# A minibinder against cyclic pyranopterin monophosphate synthase

The target is bacterial cyclic pyranopterin monophosphate synthase, an enzyme of molybdenum cofactor biosynthesis.

Target sequence: MAKLSHVDGRGKAKMVDVGAKAVTRREAAASAFVKLGPATLRLVRRNALAKGDVLNTARLAGIQAAKRAFELIPLAHPIPLESVAVDLEVLKTGVRVRCRVAAEAKTGAEMEALTGAAVAALTVYDMVKAVERGAVIGRLRLEFKSGGKSGTFRRRP

Starting binder, 89 residues: SDLEFRTSDGKYYSLEELVEKLMRDPVVMRIFAKAVRDDDNFYEGVEALEKEIARKYGPKAKDLKTGRILTEDESLAVVVNQLFPEVLQ

Modelled complex:
């Protein structure tokens, strides 16, 4: 009989016990998109926002957030990440955020990737909101994960 | 939006009023049309539009609810983005 891993026998949420699990290589990547107008995107490219360099600040914010995902996601285990990369790409209609992480861990790192992408996107929003309060953050999603018993996930293009 | 724009001739506009004024300016609208038509040079077209609006109108925005004063570049971005809602939406 399969049991839900995040629920105890009384149906309440619980943190999964990973103590008996082996440490394995875990990788994950997530993405998000911040829809922005063309003049806002010019400001971003030129580092002309009053709050400073949007792309680099958001990159650093995403890296920091990925490392601290357990502080934000109540049932997530602390994972010592071995690498975090956050990339932001200015496109015609917005900024695409990608967060990639790797760890040797007893549980997957998909929440770390998702949290990194989300906070980088929030940082983009925060830094442009004076000129575009209606900016929309969307398509926050897992793109890839590997390792562990559940195997590999890869989002088709 | 509660932004008030002051133009270089000392007049004041809401965002909506300033955009209507820009849409009636044939030089501004010619530059806008060129930017929309030339996909390969889209951002250069947006820059040209910003420069003409800055040259002729010089809009400077203040957020009337917070008192925040936007920079010249930020003020231009608010106005110029409003000219593109149908193209990018």
């Amino acid at each position: 009989m399969a049991k839900l891993s995040h629920v105890d026998g009384r149906g309440k949420a619980k943190m999964v016990d990973v103590g008996a699990k082996a440490v394995t290589r875990r990788e994950a990547a997530a993405s998000a998109f911040v829809k922005l107008g063309p003049a806002t995107l010019r400001l971003v490219r030129r580092n002309a926002l009053a709050k400073g360099d949007v792309l680099n600040t958001a990159r650093l914010a995403g890296i920091q957030a990925a490392k601290r995902a357990f502080e934000l996601i109540p049932l997530a285990h602390p994972i010592p990440l071995e690498s975090v990369a956050v990339d932001l790409e200015v496109l015609k209609t917005g900024v695409r955020v990608r967060c990639r992480v790797a760890a040797e861990a007893k549980t997957g790192a998909e929440m770390e990737a998702l949290t990194g992408a989300a906070v980088a996107a929030l940082t983009v929003y925060d830094m442009v909101k004076a000129v575009e309060r209606g900016a929309v953050i969307g398509r926050l999603r897992l793109e890839f994960k590997s390792g562990g018993k559940s195997g590999t996930f890869r989002r088709r293009p | 939006s509660d932004l008030e724009f002051r133009t270089s001739d000392g007049k004041y506009y809401s965002l909506e009023e300033l955009v209507e004024k820009l849409m009636r300016d044939p030089v501004v609208m010619r530059i806008f049309a060129k930017a929309v038509r030339d996909d390969d040079n889209f951002y250069e077209g947006v820059e040209a539009l910003e420069k003409e609006i800055a040259r002729k109108y010089g809009p400077k925005a203040k957020d009337l609810k917070t008192g925040r004063i936007l920079t010249e570049d930020e003020s231009l971005a608010v106005v110029v983005n409003q000219l593109f809602p149908e193209v990018l939406q």

The site centers on a target helix running from Pro38 to Arg46, flanked by Lys92 and by the stretch from Ala130 to Arg133. It mixes nonpolar surface with positive charges, and the binder meets it mainly through helices 3 and 4. All structures and binding changes described here are computed predictions, not experimental observations.

Each step edits the binder and is judged against the template, the best design up to that point.

## Around target Arg42 and Arg46

Step 1, D73E, underperforms the starting template in silico. Binder Asp73, in helix 4, forms a salt bridge with target Arg46, and glutamate keeps it. The contacts therefore do not explain the loss, though a longer, more flexible side chain may cost more to hold in place.

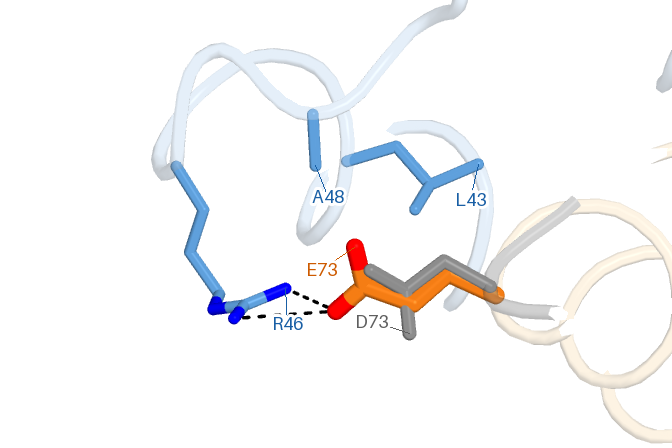
D73E near target Leu43, Arg46 and Ala48, with the old side chain gray, the new one orange and target residues blue. Throughout, dashed lines are the polar contacts of just the one model drawn; the text counts only contacts that most of the models share.

Step 2, E50D+V78L, is predicted to impair binding severely. In the template, binder Glu50 in helix 3 lies against target Arg42 and pairs with its charge, while binder Val78 in helix 4 touches target Val131. The variant cannot be placed reliably. Aspartate may fall short or leucine may crowd its neighbor, but the effects cannot be separated.

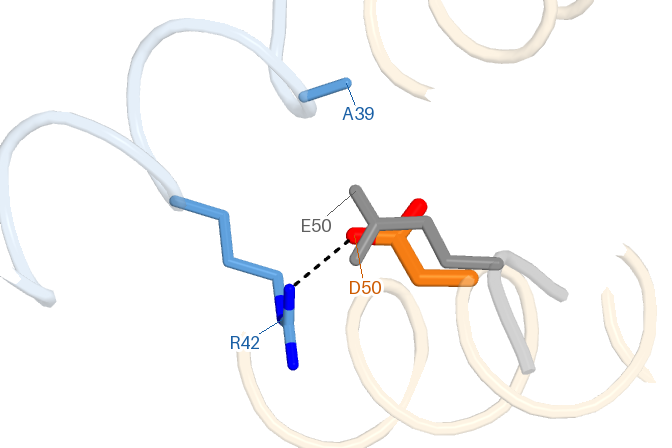
E50D beside target Ala39 and Arg42.

In step 3, E47R+E50L is expected to hurt badly. Both helix 3 glutamates form salt bridges with target Arg42. The edits replace one with a like charge and the other with a hydrocarbon, plausibly leaving that arginine without a partner, and the binding mode becomes uncertain.

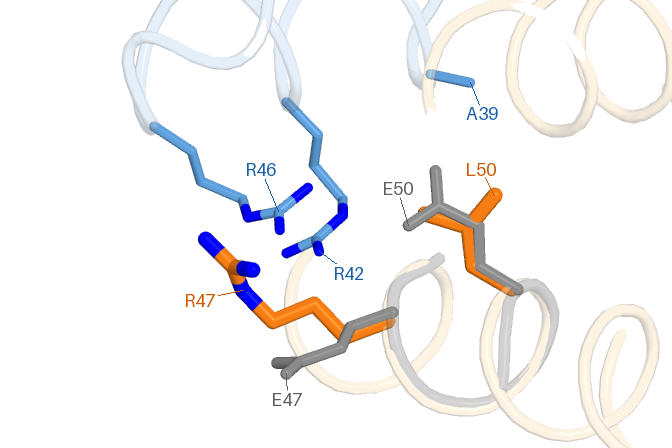
E47R+E50L laid onto the template's pose, with target Ala39, Arg42 and Arg46.

## Target Lys92 and the segment from Gly37 to Thr40

Step 4, D39N+F42L, is predicted to be strongly deleterious. Binder Asp39, in a loop, pairs with target Lys92, and binder Phe42 in helix 3 rests against that lysine and target Pro38. Asparagine removes the charge and leucine reduces the nonpolar surface. No dependable pose remains to show which matters more.

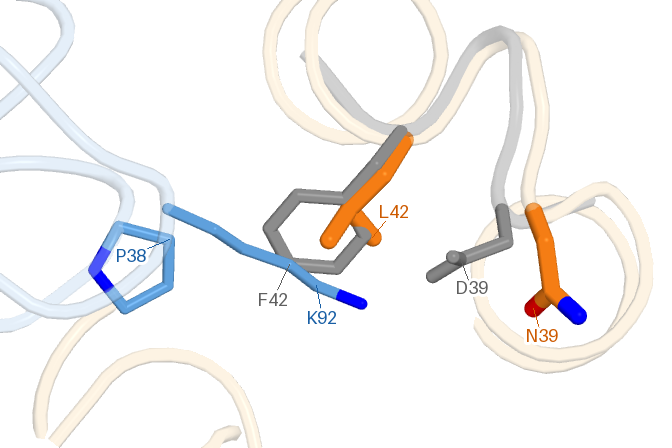
D39N+F42L laid onto the template's pose, with target Pro38 and Lys92.

Step 5, N81M, underperforms by a wide margin in silico. Binder Asn81 in helix 4 nestles against target Gly37 and Ala39, hydrogen bonding to the Ala39 backbone and to target Thr40. Methionine is longer and lacks the amide that makes these bonds, which probably explains why the complex is no longer modelled with confidence.

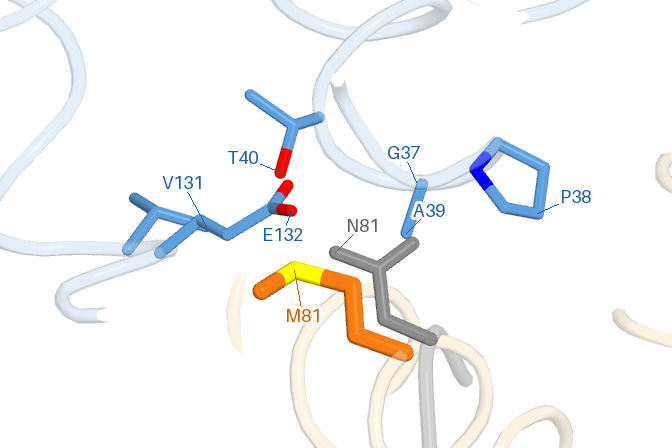
N81M among target Gly37, Pro38, Ala39, Thr40, Val131 and Glu132.

The pair in step 6, L3I+F42L, is predicted to be neutral and is not retained. Binder position 3, in strand 1, makes no lasting target contact with either side chain. Binder Leu42 keeps target Pro38 but gives up Lys92. Elsewhere, binder Glu50 fits less closely against target Arg42, and binder Lys65 nears the like charge of target Arg133. Since leucine is tolerated here, D39N becomes the likelier culprit in step 4.

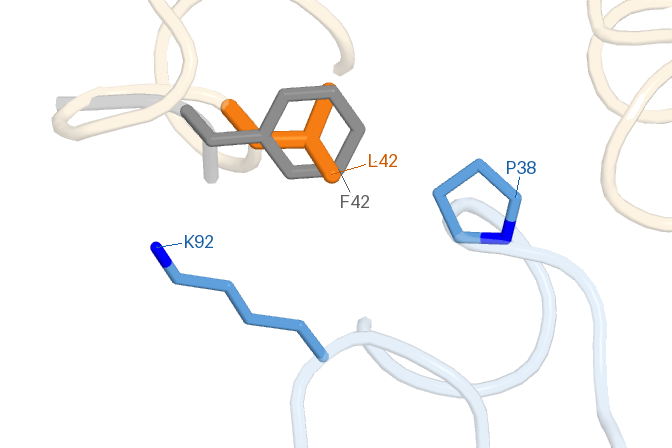
F42L beside target Pro38 and Lys92.

Step 7, E47R+N81R, is expected to hurt greatly, and its pose is unresolved. Binder position 47 again brings a positive charge to target Arg42, while a long arginine replaces the compact amide that bonds to target Ala39 and Thr40. Either change could be responsible.

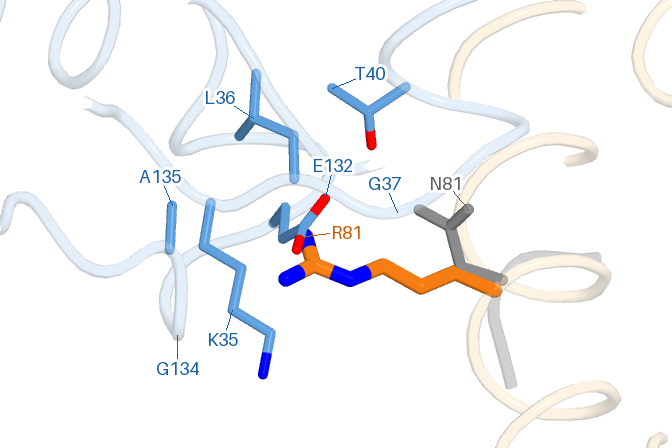
N81R laid onto the template's pose, near target Lys35, Gly37, Thr40 and Glu132.

## The faces of binder helices 3 and 4

Step 8, V27E+Y43F, outperforms the template in silico and replaces it. Binder position 27, in helix 2, stays clear of the target. Binder Tyr43 in helix 3 lies among target Pro38, Leu41, Arg42, Arg45 and Lys92, and hydrogen bonds to the backbone of target Leu91 and Lys92. Phenylalanine loses those bonds and the Pro38 contact but keeps the rest.

The ring thus seems to matter more than the hydroxyl, whose bonds may not repay the cost of shedding water. The gain could also come from Glu27, which makes the binder more negative opposite a basic site.

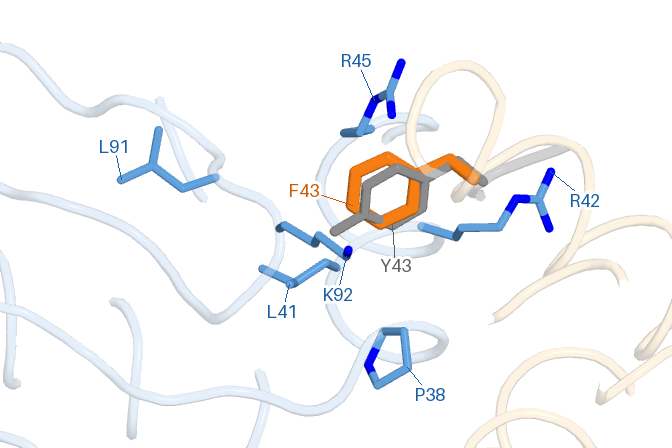
Y43F among target Pro38, Leu41, Arg42, Arg45, Leu91 and Lys92.

Step 9, A77V+V87I in helix 4, leaves predicted binding essentially unchanged, so the template stands. Binder Ala77 touches target Ala39 and Leu43, and valine trades Leu43 for Val131. Binder position 87 loses a faint contact with target Lys35. The salt bridge from binder Asp73 to target Arg46 also goes, as does some packing by binder Phe43 and Glu50. The added bulk appears to rearrange the fit without improving it.

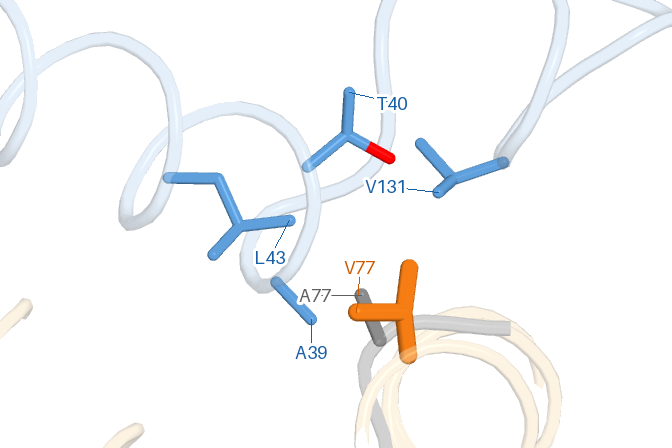
A77V near target Ala39, Thr40, Leu43 and Val131.

In step 10, the single edit E50H is predicted to impair binding sharply. Histidine still touches target Arg42 and also reaches target Ala39, but the salt bridge is gone. Binder Glu47 takes over from Asp73 in pairing with target Arg46, and binder Phe43 slips off target Arg42. Contact alone seems a poor substitute for a carboxylate, consistent with the other edits here if its reach matters as well.

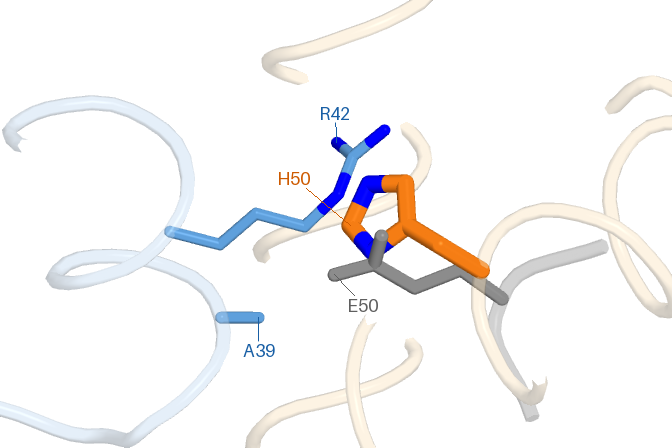
E50H beside target Ala39 and Arg42.

Step 11, E47D+F84K, falls far below the template in silico. Binder Asp47 preserves the contact and salt bridge with target Arg42, whereas Lys84 in helix 4 abandons the contact that phenylalanine makes with target Pro38. Binder Val36 gains a backbone hydrogen bond to target Lys92, but binder Phe43 and Glu50 lose some packing. Uncovering the proline is the more evident cost, since its ring suits an aromatic partner, though neither edit is tested alone.

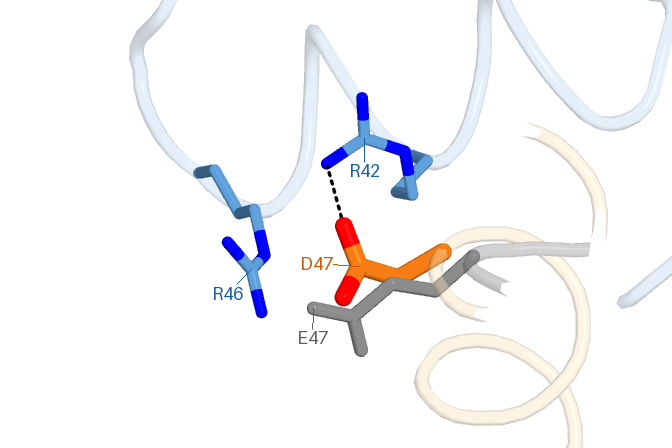
E47D near target Arg42 and Arg46.

Step 12, R68Q+N81E, is predicted to be highly deleterious and yields no trustworthy placement. Binder Arg68, in a loop, only grazes target Ala50 and Ala130, so suspicion falls on position 81. Glutamate is longer than asparagine and cannot donate a hydrogen bond. Methionine, arginine and glutamate all accompany large predicted losses there, suggesting a need for a short, neutral amide.

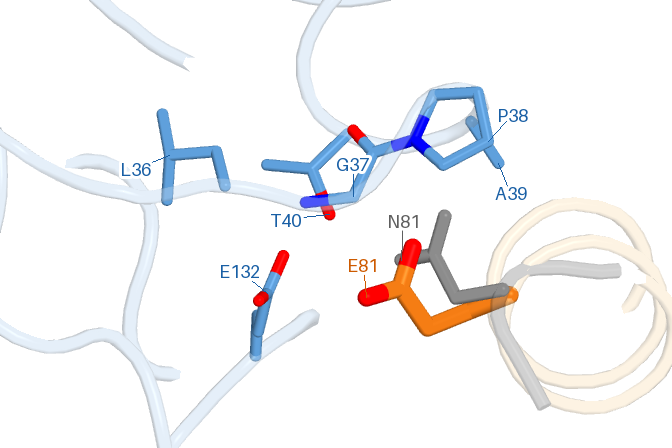
N81E among target Leu36, Gly37, Pro38, Ala39, Thr40 and Glu132.

With step 13, D39E+F84V, binding is expected to suffer heavily. Binder Glu39 maintains the salt bridge to target Lys92, and Val84 still touches target Pro38. The only contact lost is between binder Phe43 and target Lys92, which hardly explains so large a drop. Valine may cover the proline less well than phenylalanine, in keeping with step 11, and it is also a poor helix former.

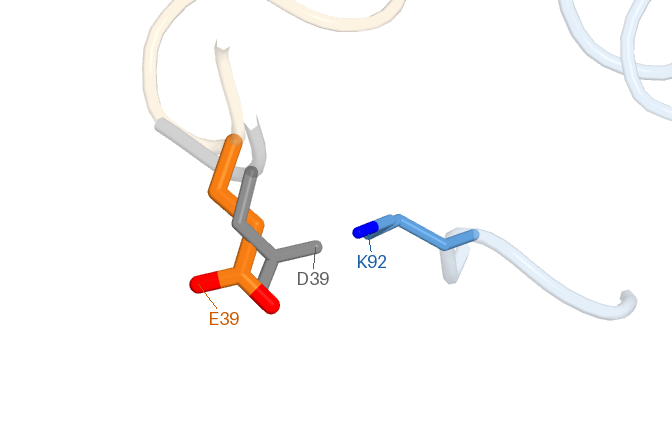
D39E beside target Lys92.

## The flanks of the site, from target Ala130 to Arg133 and across to Lys92

Step 14, L3W, is predicted to improve binding and becomes the template. Neither leucine nor isoleucine at this strand 1 position engages the target, but tryptophan just reaches target Ala130. Meanwhile, binder Phe43 loses its contact with target Arg42. The large ring may extend the edge of the interface or steady the binder's fold, but so light a touch is an incomplete explanation.

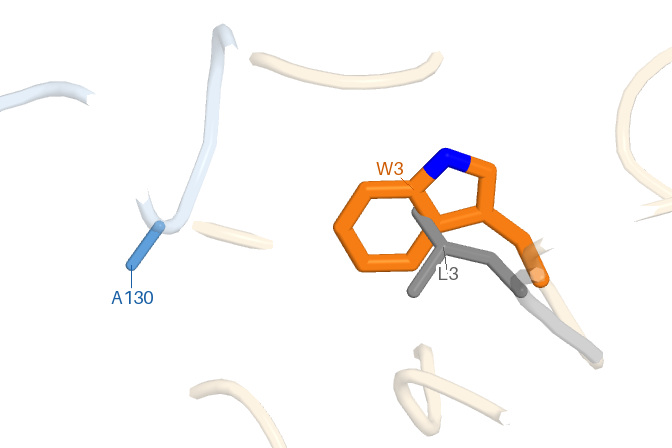
L3W near target Ala130.

Step 15, R6E, is expected neither to help nor to hurt, and is set aside. Binder position 6, also in strand 1, has no persistent target contact before or after. Making the binder more negative is apparently not enough in itself.

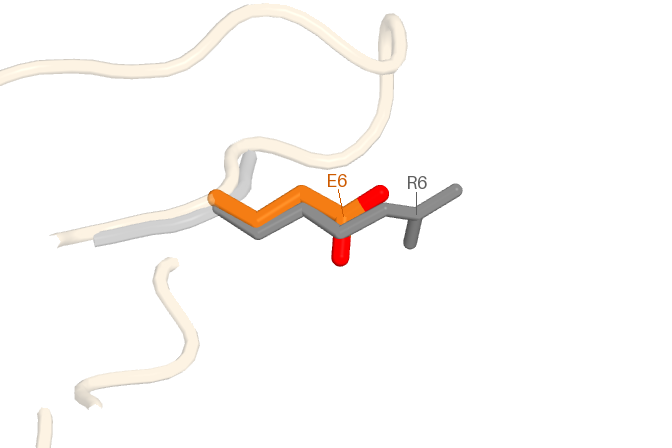
R6E, with no target residue close enough to be drawn.

In step 16, F42L+P85R is predicted to be beneficial, and both edits enter the template. Binder Leu42 this time keeps target Lys92 and releases Pro38, while Arg85 in helix 4 brushes target Glu132. Helix 3 resettles: binder Phe43 regains target Arg42 while leaving Leu91 and Lys92, and binder Val46 shifts from target Pro38 to Ala39.

F42L brings no predicted gain in step 6, which hints that P85R contributes, perhaps by removing a proline from a helix or by approaching an opposite charge. The templates differ, however, so the credit remains shared.

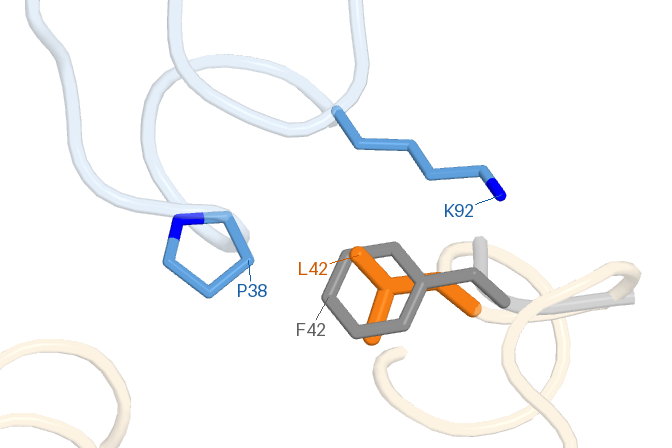
F42L beside target Pro38 and Lys92.

Step 17, E47R+L70I, underperforms the template in silico. Binder Arg47 still lies against target Arg42, but like charges now face each other where there was a salt bridge. Loop position 70 loses its light contacts with target Ala130 and Val131. Binder Trp3 settles closer to target Ala130, while binder Asp2 loses packing against target Arg133 and binder Asp63 loses its salt bridge to it. Repulsion at Arg42 is a plausible thread through every variant carrying E47R, though each has another edit.

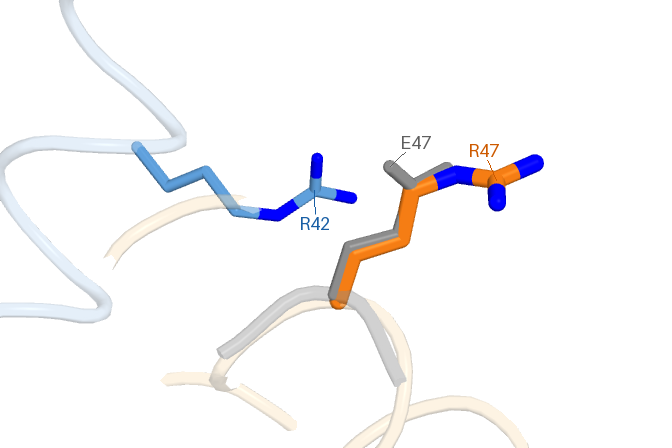
E47R facing target Arg42.

Step 18, K65R+D73E, makes no appreciable difference in silico and is not adopted. Binder Lys65, in a loop, only skims target Arg133. Arginine lies more fully against it, at the price of neighboring like charges, and binder Asp2 loses its packing there. Binder Glu73 again bridges to target Arg46. The predicted penalty of step 1 may be offset by K65R or may depend on the template.

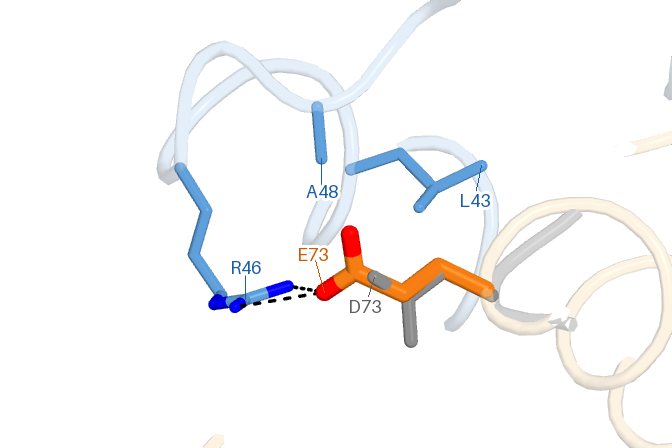
D73E near target Leu43, Arg46 and Ala48.

## The assembled interface

The best design is the one from step 16, carrying L3W+V27E+F42L+Y43F+P85R. It far outperforms the starting binder in silico, and its interface is modelled with confidence.

Final binder: SDWEFRTSDGKYYSLEELVEKLMRDPEVMRIFAKAVRDDDNLFEGVEALEKEIARKYGPKAKDLKTGRILTEDESLAVVVNQLFREVLQ

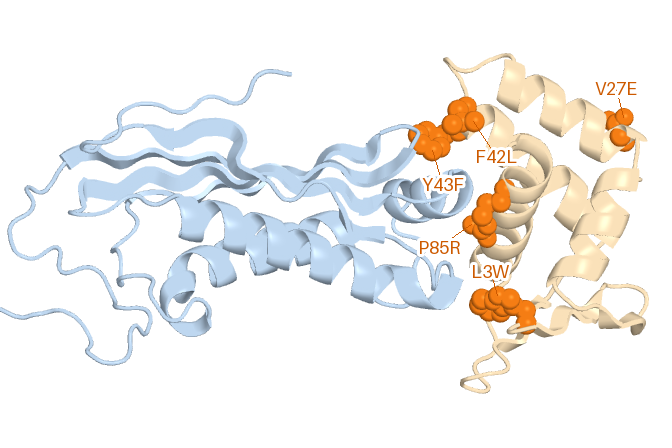
The final complex, with the target pale blue, the binder pale orange and side chains that differ from the start as orange spheres.

The predictions favor carboxylates facing the target's positive charges. Binder Glu47 and Glu50 pair with target Arg42, binder Asp39 with target Lys92, binder Asp73 with target Arg46, and binder Asp2 and Asp63 with target Arg133. The evidence is clearest at position 50, where a single edit removing the charge brings a large predicted loss.

Between these charges, the predictions favor binder Asn81 bonding to target Ala39 and Thr40, binder Phe84 covering target Pro38, and a ring at binder position 43 against target Pro38, Leu41, Arg42 and Arg45. Small nonpolar residues at binder positions 46, 77, 78 and 80 fill in around target Ala39, Leu43 and Val131. At the edges, Trp3 is favored on its own, while Glu27, Leu42 and Arg85, like Phe43, are supported only in combination.

The predictions argue against placing positive charge opposite target Arg42, neutralizing binder position 39 or 50, putting a long side chain at 81, or giving up the ring at 84. Even a swap between aspartate and glutamate deserves caution, since a salt bridge can survive while predicted binding weakens.